# Designing a minibinder for peptidase C15

Our target is peptidase C15 from Bacillales.

Target sequence: MTKILLTGFVPFLEYKINPTMQIVEKLNGEKMDGYEIEGRILSVDFQQSAQQLKQYIAETKPRIIISLGLAGGRFKITPERIAINIKDGEADNDGYTPVDESIYDDGVDAYITNLPIRNIVNRLCKEGYPAEISNTAGTYLSVFHMKTPSSITCRA

Starting binder: MDIRYILQHPGPPPAKPSKKSGKNGPSSISVYIPAPDLSKKDEKAILRALIEVAEEHRKLREALQ

Modelled complex:
Amino acid sequence: MTKILLTGFVPFLEYKINPTMQIVEKLNGEKMDGYEIEGRILSVDFQQSAQQLKQYIAETKPRIIISLGLAGGRFKITPERIAINIKDGEADNDGYTPVDESIYDDGVDAYITNLPIRNIVNRLCKEGYPAEISNTAGTYLSVFHMKTPSSITCRA
Amino acid sequence: MDIRYILQHPGPPPAKPSKKSGKNGPSSISVYIPAPDLSKKDEKAILRALIEVAEEHRKLREALQ
Repeated sequence: MTKILLTGFVPFLEYKINPTMQIVEKLNGEKMDGYEIEGRILSVDFQQSAQQLKQYIAETKPRIIISLGLAGGRFKITPERIAINIKDGEADNDGYTPVDESIYDDGVDAYITNLPIRNIVNRLCKEGYPAEISNTAGTYLSVFHMKTPSSITCRA
Repeated sequence: MDIRYILQHPGPPPAKPSKKSGKNGPSSISVYIPAPDLSKKDEKAILRALIEVAEEHRKLREALQ
């Protein structure tokens, strides 16, 4: 049985719910043509979430890791091409506010997915799910480039 | 749509590739979902499609070596 690690987050900031947590909880244990979903929830904690992910990978030994994030201002599903090895953003649930710190001290500056991201987006669109590739790096804030009210560029 | 949903959402930490895992180690992708409504019944189909494409790509790569 091939394992798929699916992760999401607890609620954070002023939000009462996090849809990624709801999705993960719903799909945990689902089986799909020889795959089994191992759902896990990460804390919104810059110091702990990477260690939690490492532990979950060791426990589940997955073939594929799918990490869900919430992008409230987007109207499409956006698989990320690139993840930047930087934590920077608003305070996490423990009040820690990192500025330009490395996530992995021994890591490279950026990690590009080795999954076929164009084919994934094309397949989702073909099946009627609006999707596009995101080339915007995620550091908590830099995915949206909106740290303060002065950074807001449009009204929805 | 509330513009606050464009602001700071925690993204998953990158899965650090192991130097020893080689090309056949776990693959990783971060996927951002839109806030208003990814229909709950659609998320299973969306993940199935993603997984199917990823596995077909892996099988093709193995066949070409």

Every structure and outcome here is computed rather than measured, so real binding may differ.

## Candidate 1

We begin with four binder substitutions: I to K at position 6, P to M at 12, V to Y at 31, and E to L at 55. I6 grazes the target, P12 touches target F9 and S67, V31 pairs backbones with target S67 and G69, and E55 hydrogen-bonds to target Y35.

Where these substitutions are made, predicted affinity slips, so the starting binder remains our baseline. No reliable pose emerges to tell us why.

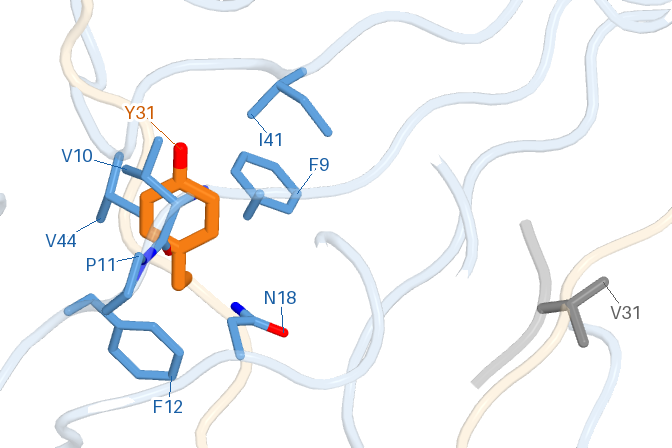
V to Y at position 31, overlaid on the baseline pose near target F9 and F12, with the old side chain gray, the new orange and the target blue. These views use one predicted model apiece and draw its polar contacts as dashes; only those that persist from model to model count as bonds in the text.

## Candidate 2

Next come L to A at position 7, P to G at 13, and L to V at 47. These residues rest against target M146, L53 and L27, respectively.

Expected binding goes down, and we keep the baseline. The pose is again uncertain. Every side chain shrinks, so lost packing is plausible, though we cannot say where.

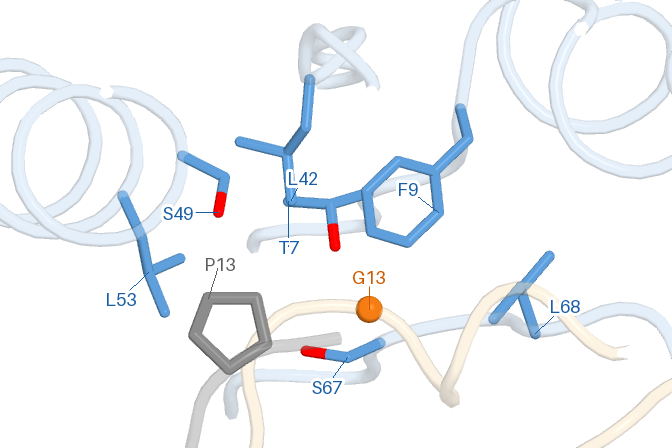
P to G at position 13, overlaid on the baseline pose near target L42, S49 and L53.

## Candidate 3

Now we try H to Q at position 9, K to R at 16, S to V at 28, and P to D at 34. H9 touches target F12, K16 forms a salt bridge with target D106, S28 meets target I65, and P34 lies against target F75 through I77.

This set yields a far tighter predicted binder, our new baseline. The pose shifts, Q9 and R16 hold no lasting contacts, and V28 stays on target I65. D34 hydrogen-bonds to the backbone of target G73, R74 and F75. A carboxylate can accept bonds from a loop's amides, as proline cannot, so D34 is a likely contributor.

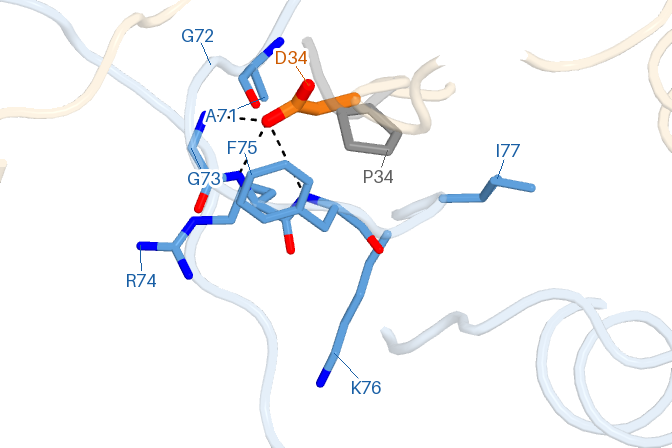
P to D at position 34, beside target G73, R74 and F75.

## Candidate 4

Consider I to T at position 6, S to L at 27, and E to D at both 43 and 55. I6 touches target S150, and S27 pairs backbones with target R63 and I65. E43 and E55 form salt bridges with target K26 and R63, respectively.

This variant is predicted to bind far less tightly, so we set it aside. Aspartate keeps the charge with less reach, but without a trustworthy pose the cause stays open.

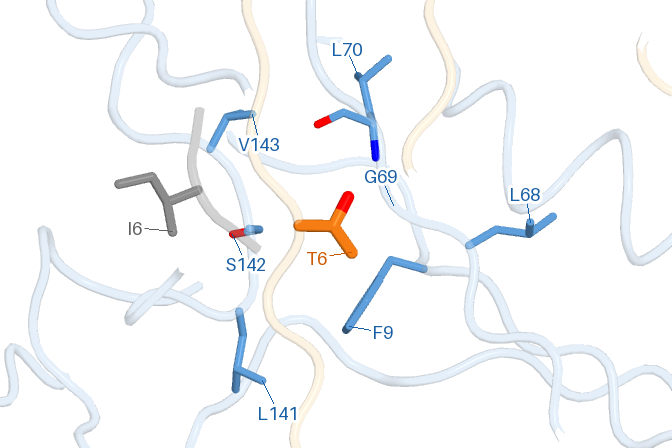
I to T at position 6, overlaid on the baseline pose near target L70 and L141.

## Candidate 5

Here we have S to N at position 27, I to F at 29, K to V at 44, and V to P at 53. S27 and I29 pair with the target's I65 strand, K44 bridges to target E30, and V53 nestles among target P116, N119, I120 and R123.

With these in place, modelled affinity falls, and the baseline stands. The strand pairing survives a shift in pose, but V44 loses the salt bridge and P53 retains only target I120. Proline may also distort the binder's helix.

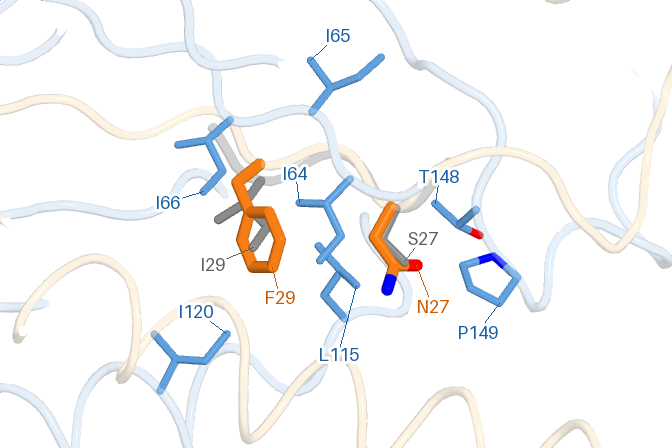
I to F at position 29 and S to N at 27, near target I65, I66 and L115.

## Candidate 6

We turn to I to E at position 3, P to N at 10, G to T at 11, and S to V at 27. I3 grazes target S150, P10 and G11 have no stable partners, and S27 adds a contact with target L115 to its strand pairing.

Predicted binding goes up, and we carry all four forward. In a shifted pose, E3 meets target Y15, V27 keeps the pairing, and binder V31 gains target I77 and P79. Valine favors strands, which may help, though no substitution is isolated.

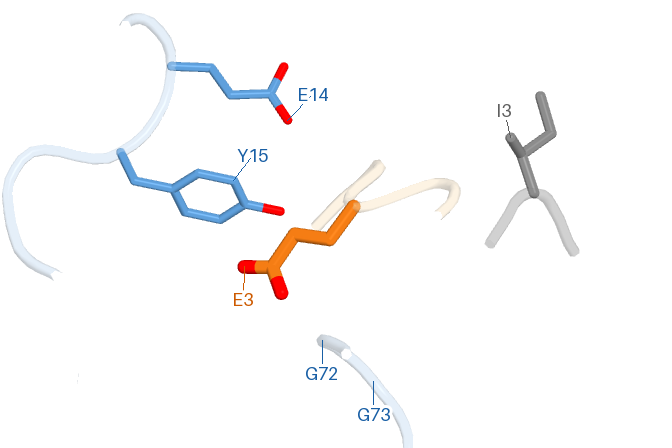
I to E at position 3, with the old binder overlaid on the new pose near target E14 and Y15.

## Candidate 7

The substitutions are L to Y at position 7, I to F at 46, and E to Q at 55. L7 brushes target E80 and Y140, I46 sits among target I77, L124 and Y129, and E55 bonds to target Y35 and R63.

Together they yield a much looser binder in the prediction, and we discard them. Y7 finds no steady partner, while F46 keeps the same neighbors in a shifted pose. Q55 still touches target Y35 but loses its hydrogen bond and salt bridge, a plausible cost.

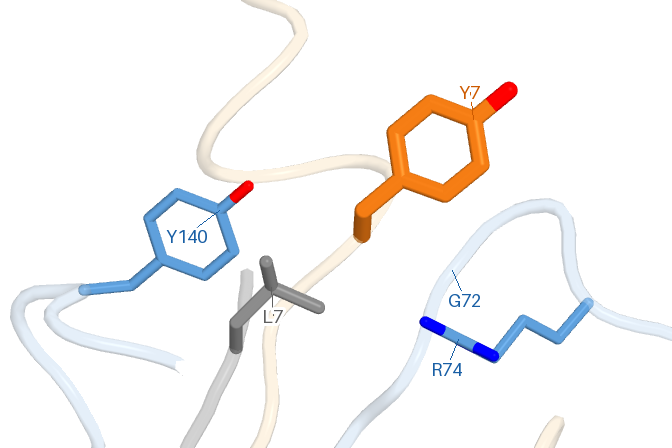
L to Y at position 7, with the old binder overlaid on the new pose near target R74 and Y140.

## Candidate 8

Take E to F at position 3, Q to M at 9, D to F at 34, and E to V at 43. E3 touches target Y15, Q9 grazes target A83, D34 grips the target's G73 loop, and E43 bridges to target K26.

This variant is expected to bind far more weakly, leaving the baseline unchanged. We get no dependable pose, but phenylalanine cannot supply aspartate's side-chain hydrogen bonds, which may matter.

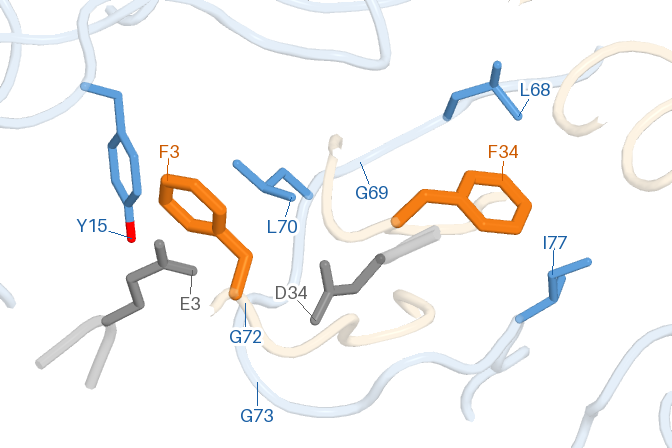
D to F at position 34 and E to F at 3, overlaid on the baseline pose near target Y15, G72 and G73.

## Candidate 9

Next are D to E at position 2, L to M at 7, and P to A at 13. D2 has no regular partner, L7 only skims the target, and P13 rests on target Y104 and Y111.

Where these are made, predicted affinity is roughly preserved, and we retain the baseline. M7 and A13 make backbone hydrogen bonds to target L141 and Y104, respectively. This end of the binder seems to tolerate modest changes.

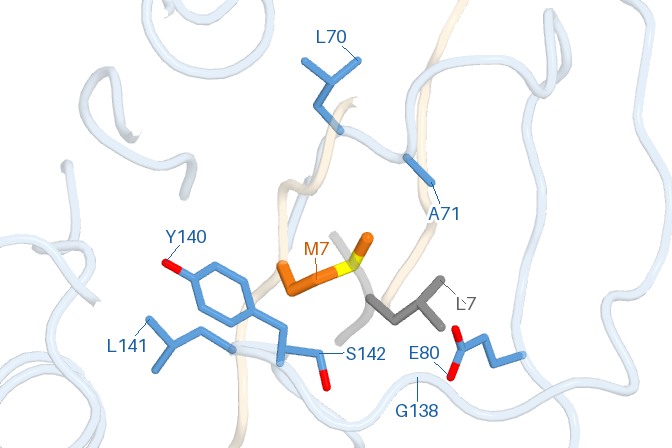
L to M at position 7, near target Y140 and L141.

## Candidate 10

Now come E to S at position 3, L to Y at 7, Q to K at 9, and D to S at 34. E3 contacts target Y15, L7 and Q9 touch the target lightly, and D34 holds the target's G73 loop.

Computed binding goes down, so nothing carries forward. S3, Y7 and K9 make little contact, and S34 instead pairs with the backbone of target I65. Losing aspartate's hold on the loop may let the binder slide.

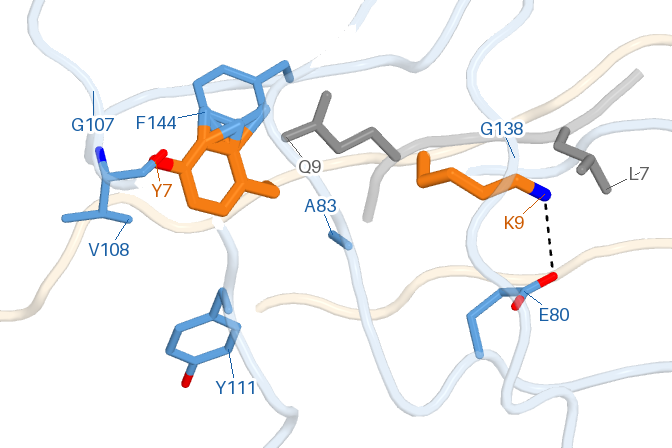
Q to K at position 9 and L to Y at 7, near target E80, A83 and F144.

## Candidate 11

We try Q to F at position 8, V to Y at 28, E to I at 43, and H to T at 57. The original residues touch target G69, I65, K26 and P116, respectively.

The set yields a far looser predicted binder, and the baseline stays. Y28 reaches target L53 and S67, but F8 disengages, I43 lacks the salt bridge, and T57 barely reaches target P116. The larger Y28 may help displace the strand, since binder I29 and V31 also lose packing.

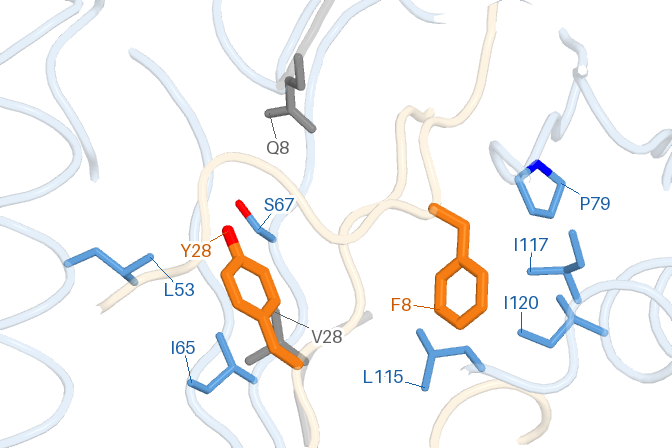
Q to F at position 8 and V to Y at 28, with the old binder overlaid on the new pose near target L53, I65 and S67.

## Candidate 12

Here are Q to R at position 9, P to D at 26, I to T at 29, and E to Q at 43. Q9 grazes target A83, P26 rests on target I65, I29 pairs with the target strand and touches target I120, and E43 meets target I23 and K26.

This variant is expected to bind much less tightly, and we drop it. D26 and Q43 lose contact, R9 only brushes the target, and T29 loses its strand pairing. Polar groups probably suit the hydrophobic surface around that strand poorly.

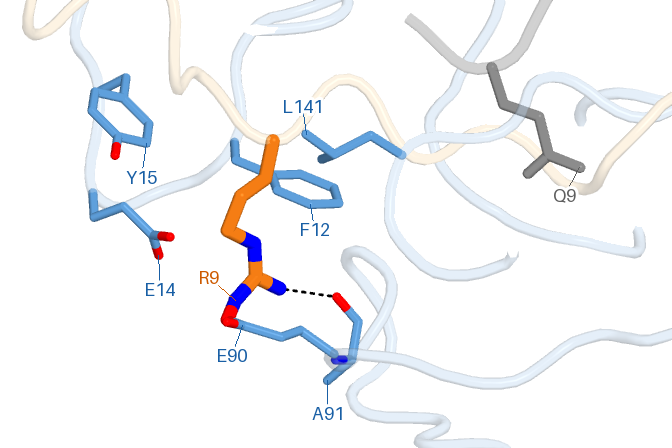
Q to R at position 9, with the old binder overlaid on the new pose near target E14 and L141.

## Candidate 13

Consider Y to L at position 5, P to Q at 14, S to I at 30, and I to T at 46. Y5 and S30 touch the target lightly, P14 lies on target Y111, and I46 contacts target I77, L124 and Y129.

With these substitutions, modelled affinity drops sharply, so the baseline holds. L5 finds target Y111 and I30 finds target M146, but Q14 disengages and T46 keeps only target Y129. Threonine may be too small and polar for that pocket.

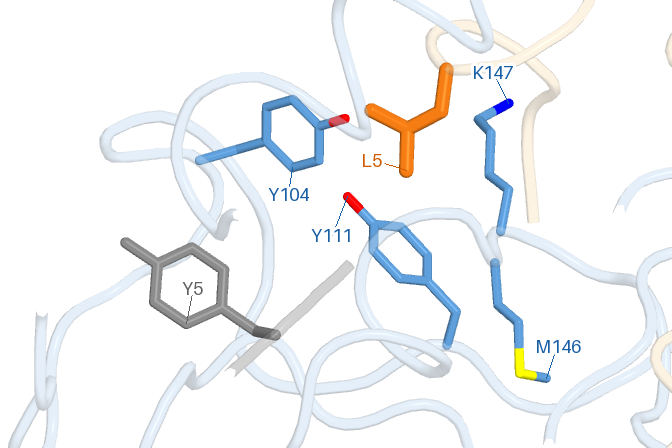
Y to L at position 5, with the old binder overlaid on the new pose near target Y104 and Y111.

## Candidate 14

We move to V to I at position 28, V to Y at 31, D to Y at 34, and K to E at 40. V28, V31 and D34 run along the target from I65 to the G73 loop, while K40 bridges to target E30.

Predicted binding goes down, and we keep the baseline. The pose is different: I28 now sits by target A71 and Y34 by target I65, suggesting a reversed strand. Bulky tyrosines may not fit the original arrangement, and E40 cannot form a salt bridge with target E30.

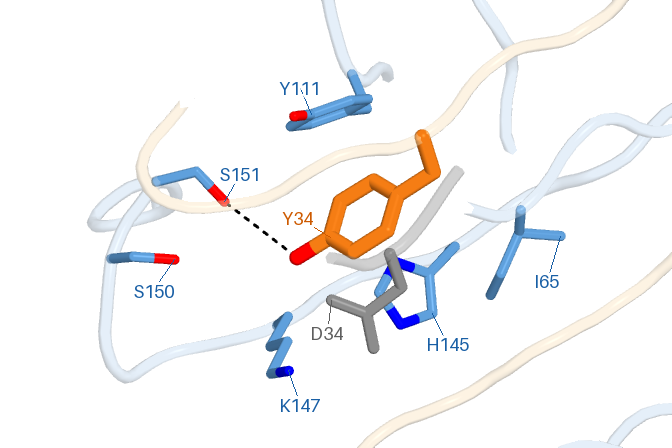
D to Y at position 34, with the old binder overlaid on the new pose near target I65 and H145.

## Candidate 15

Take I to Y at position 6, P to I at 13, and E to I at 55. I6 contacts target F12 and Y140, P13 contacts target Y104 and Y111, and E55 bonds to target Y35 and R63.

These yield a looser predicted binder, which we set aside. Y6 and I13 make only glancing contacts, and I55 merely rests on target Y35. Binder E62 picks up the salt bridge to target R63, apparently without making up the losses.

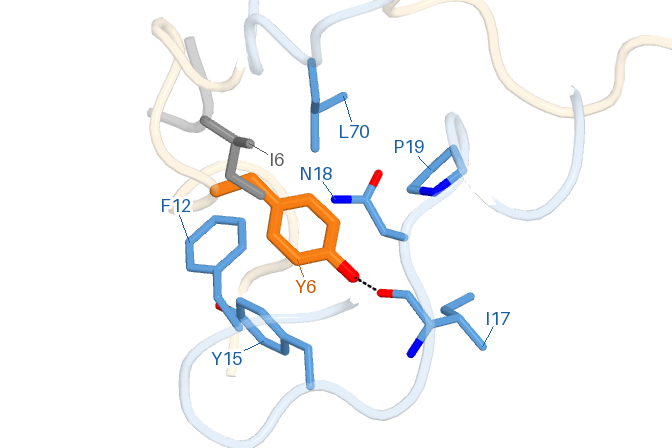
I to Y at position 6, with the old binder overlaid on the new pose near target F12 and Y15.

## Candidate 16

Now we have L to F at position 7, E to A at 43, and L to V at 47. L7 skims the target, E43 meets target I23 and K26, and L47 sits among target L6, L27, M32, I37 and I66.

This variant is predicted to bind more tightly and becomes the baseline. F7 grazes target A71, A43 touches target I23 and L27, and V47 keeps target L6 and L27. D34 retains its hydrogen bond to target G73, though not those to R74 and F75.

Smaller side chains may let the helix settle differently, and the K26 salt bridge appears dispensable. V47 also appeared in candidate 2, so its effect cannot be separated from its companions'.

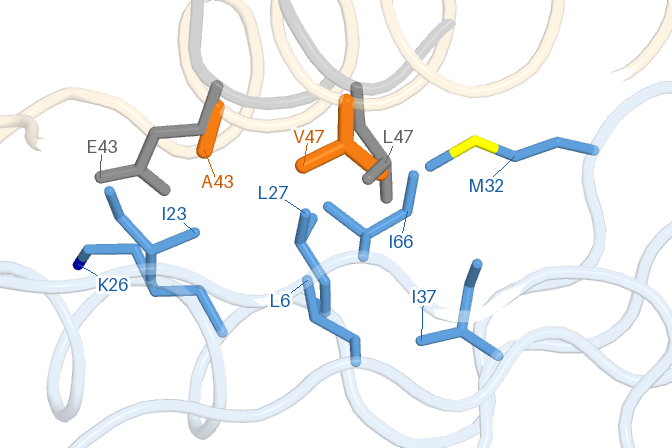
L to V at position 47 and E to A at 43, near target L6, I23, K26 and L27.

## What this target wants

Our best design combines candidates 3, 6 and 16. It has a confident modelled interface and is predicted to bind far better than the start.

Final binder: MDERYIFQQNTPPPARPSKKSGKNGPVVISVYIDAPDLSKKDAKAIVRALIEVAEEHRKLREALQ

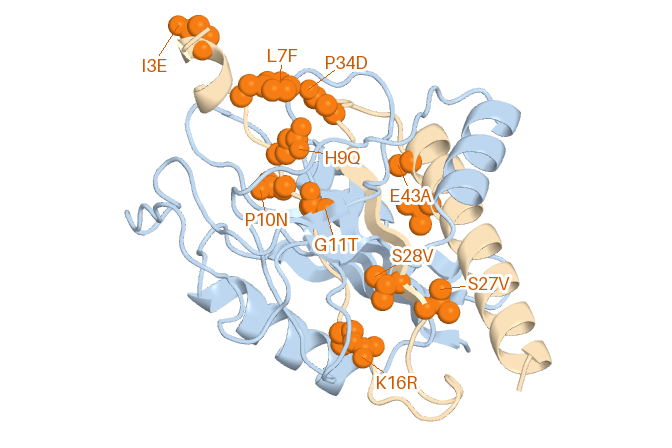
The final complex, with the target pale blue, the binder pale orange and the substituted side chains as orange spheres.

Substitutions always came in groups, so the lessons for individual positions are inferences.

The predictions favor a binder strand from 27 to 33 that pairs with the target backbone from R63 to G69. It suits branched hydrophobic residues, with valine at 27, 28 and 31 and isoleucine at 29. Just beyond it, they favor aspartate at 34, bonding to the target's G73 loop.

The binder's long helix does best with a compact hydrophobic face: A43, I46, V47, L50, I51 and V53. Charged residues line its edges, with K40 and K44 meeting target E30, and E55 meeting target R63. The binder's first sixteen residues change partners often and offer less guidance.

The predictions argue against aromatics at 28, 29, 31, 34 and 46, threonine at 29 or 46, proline at 53, and replacing D34 or E55. At 43, alanine is the only replacement seen in an improved design, so a small side chain looks safer than simply a more hydrophobic one.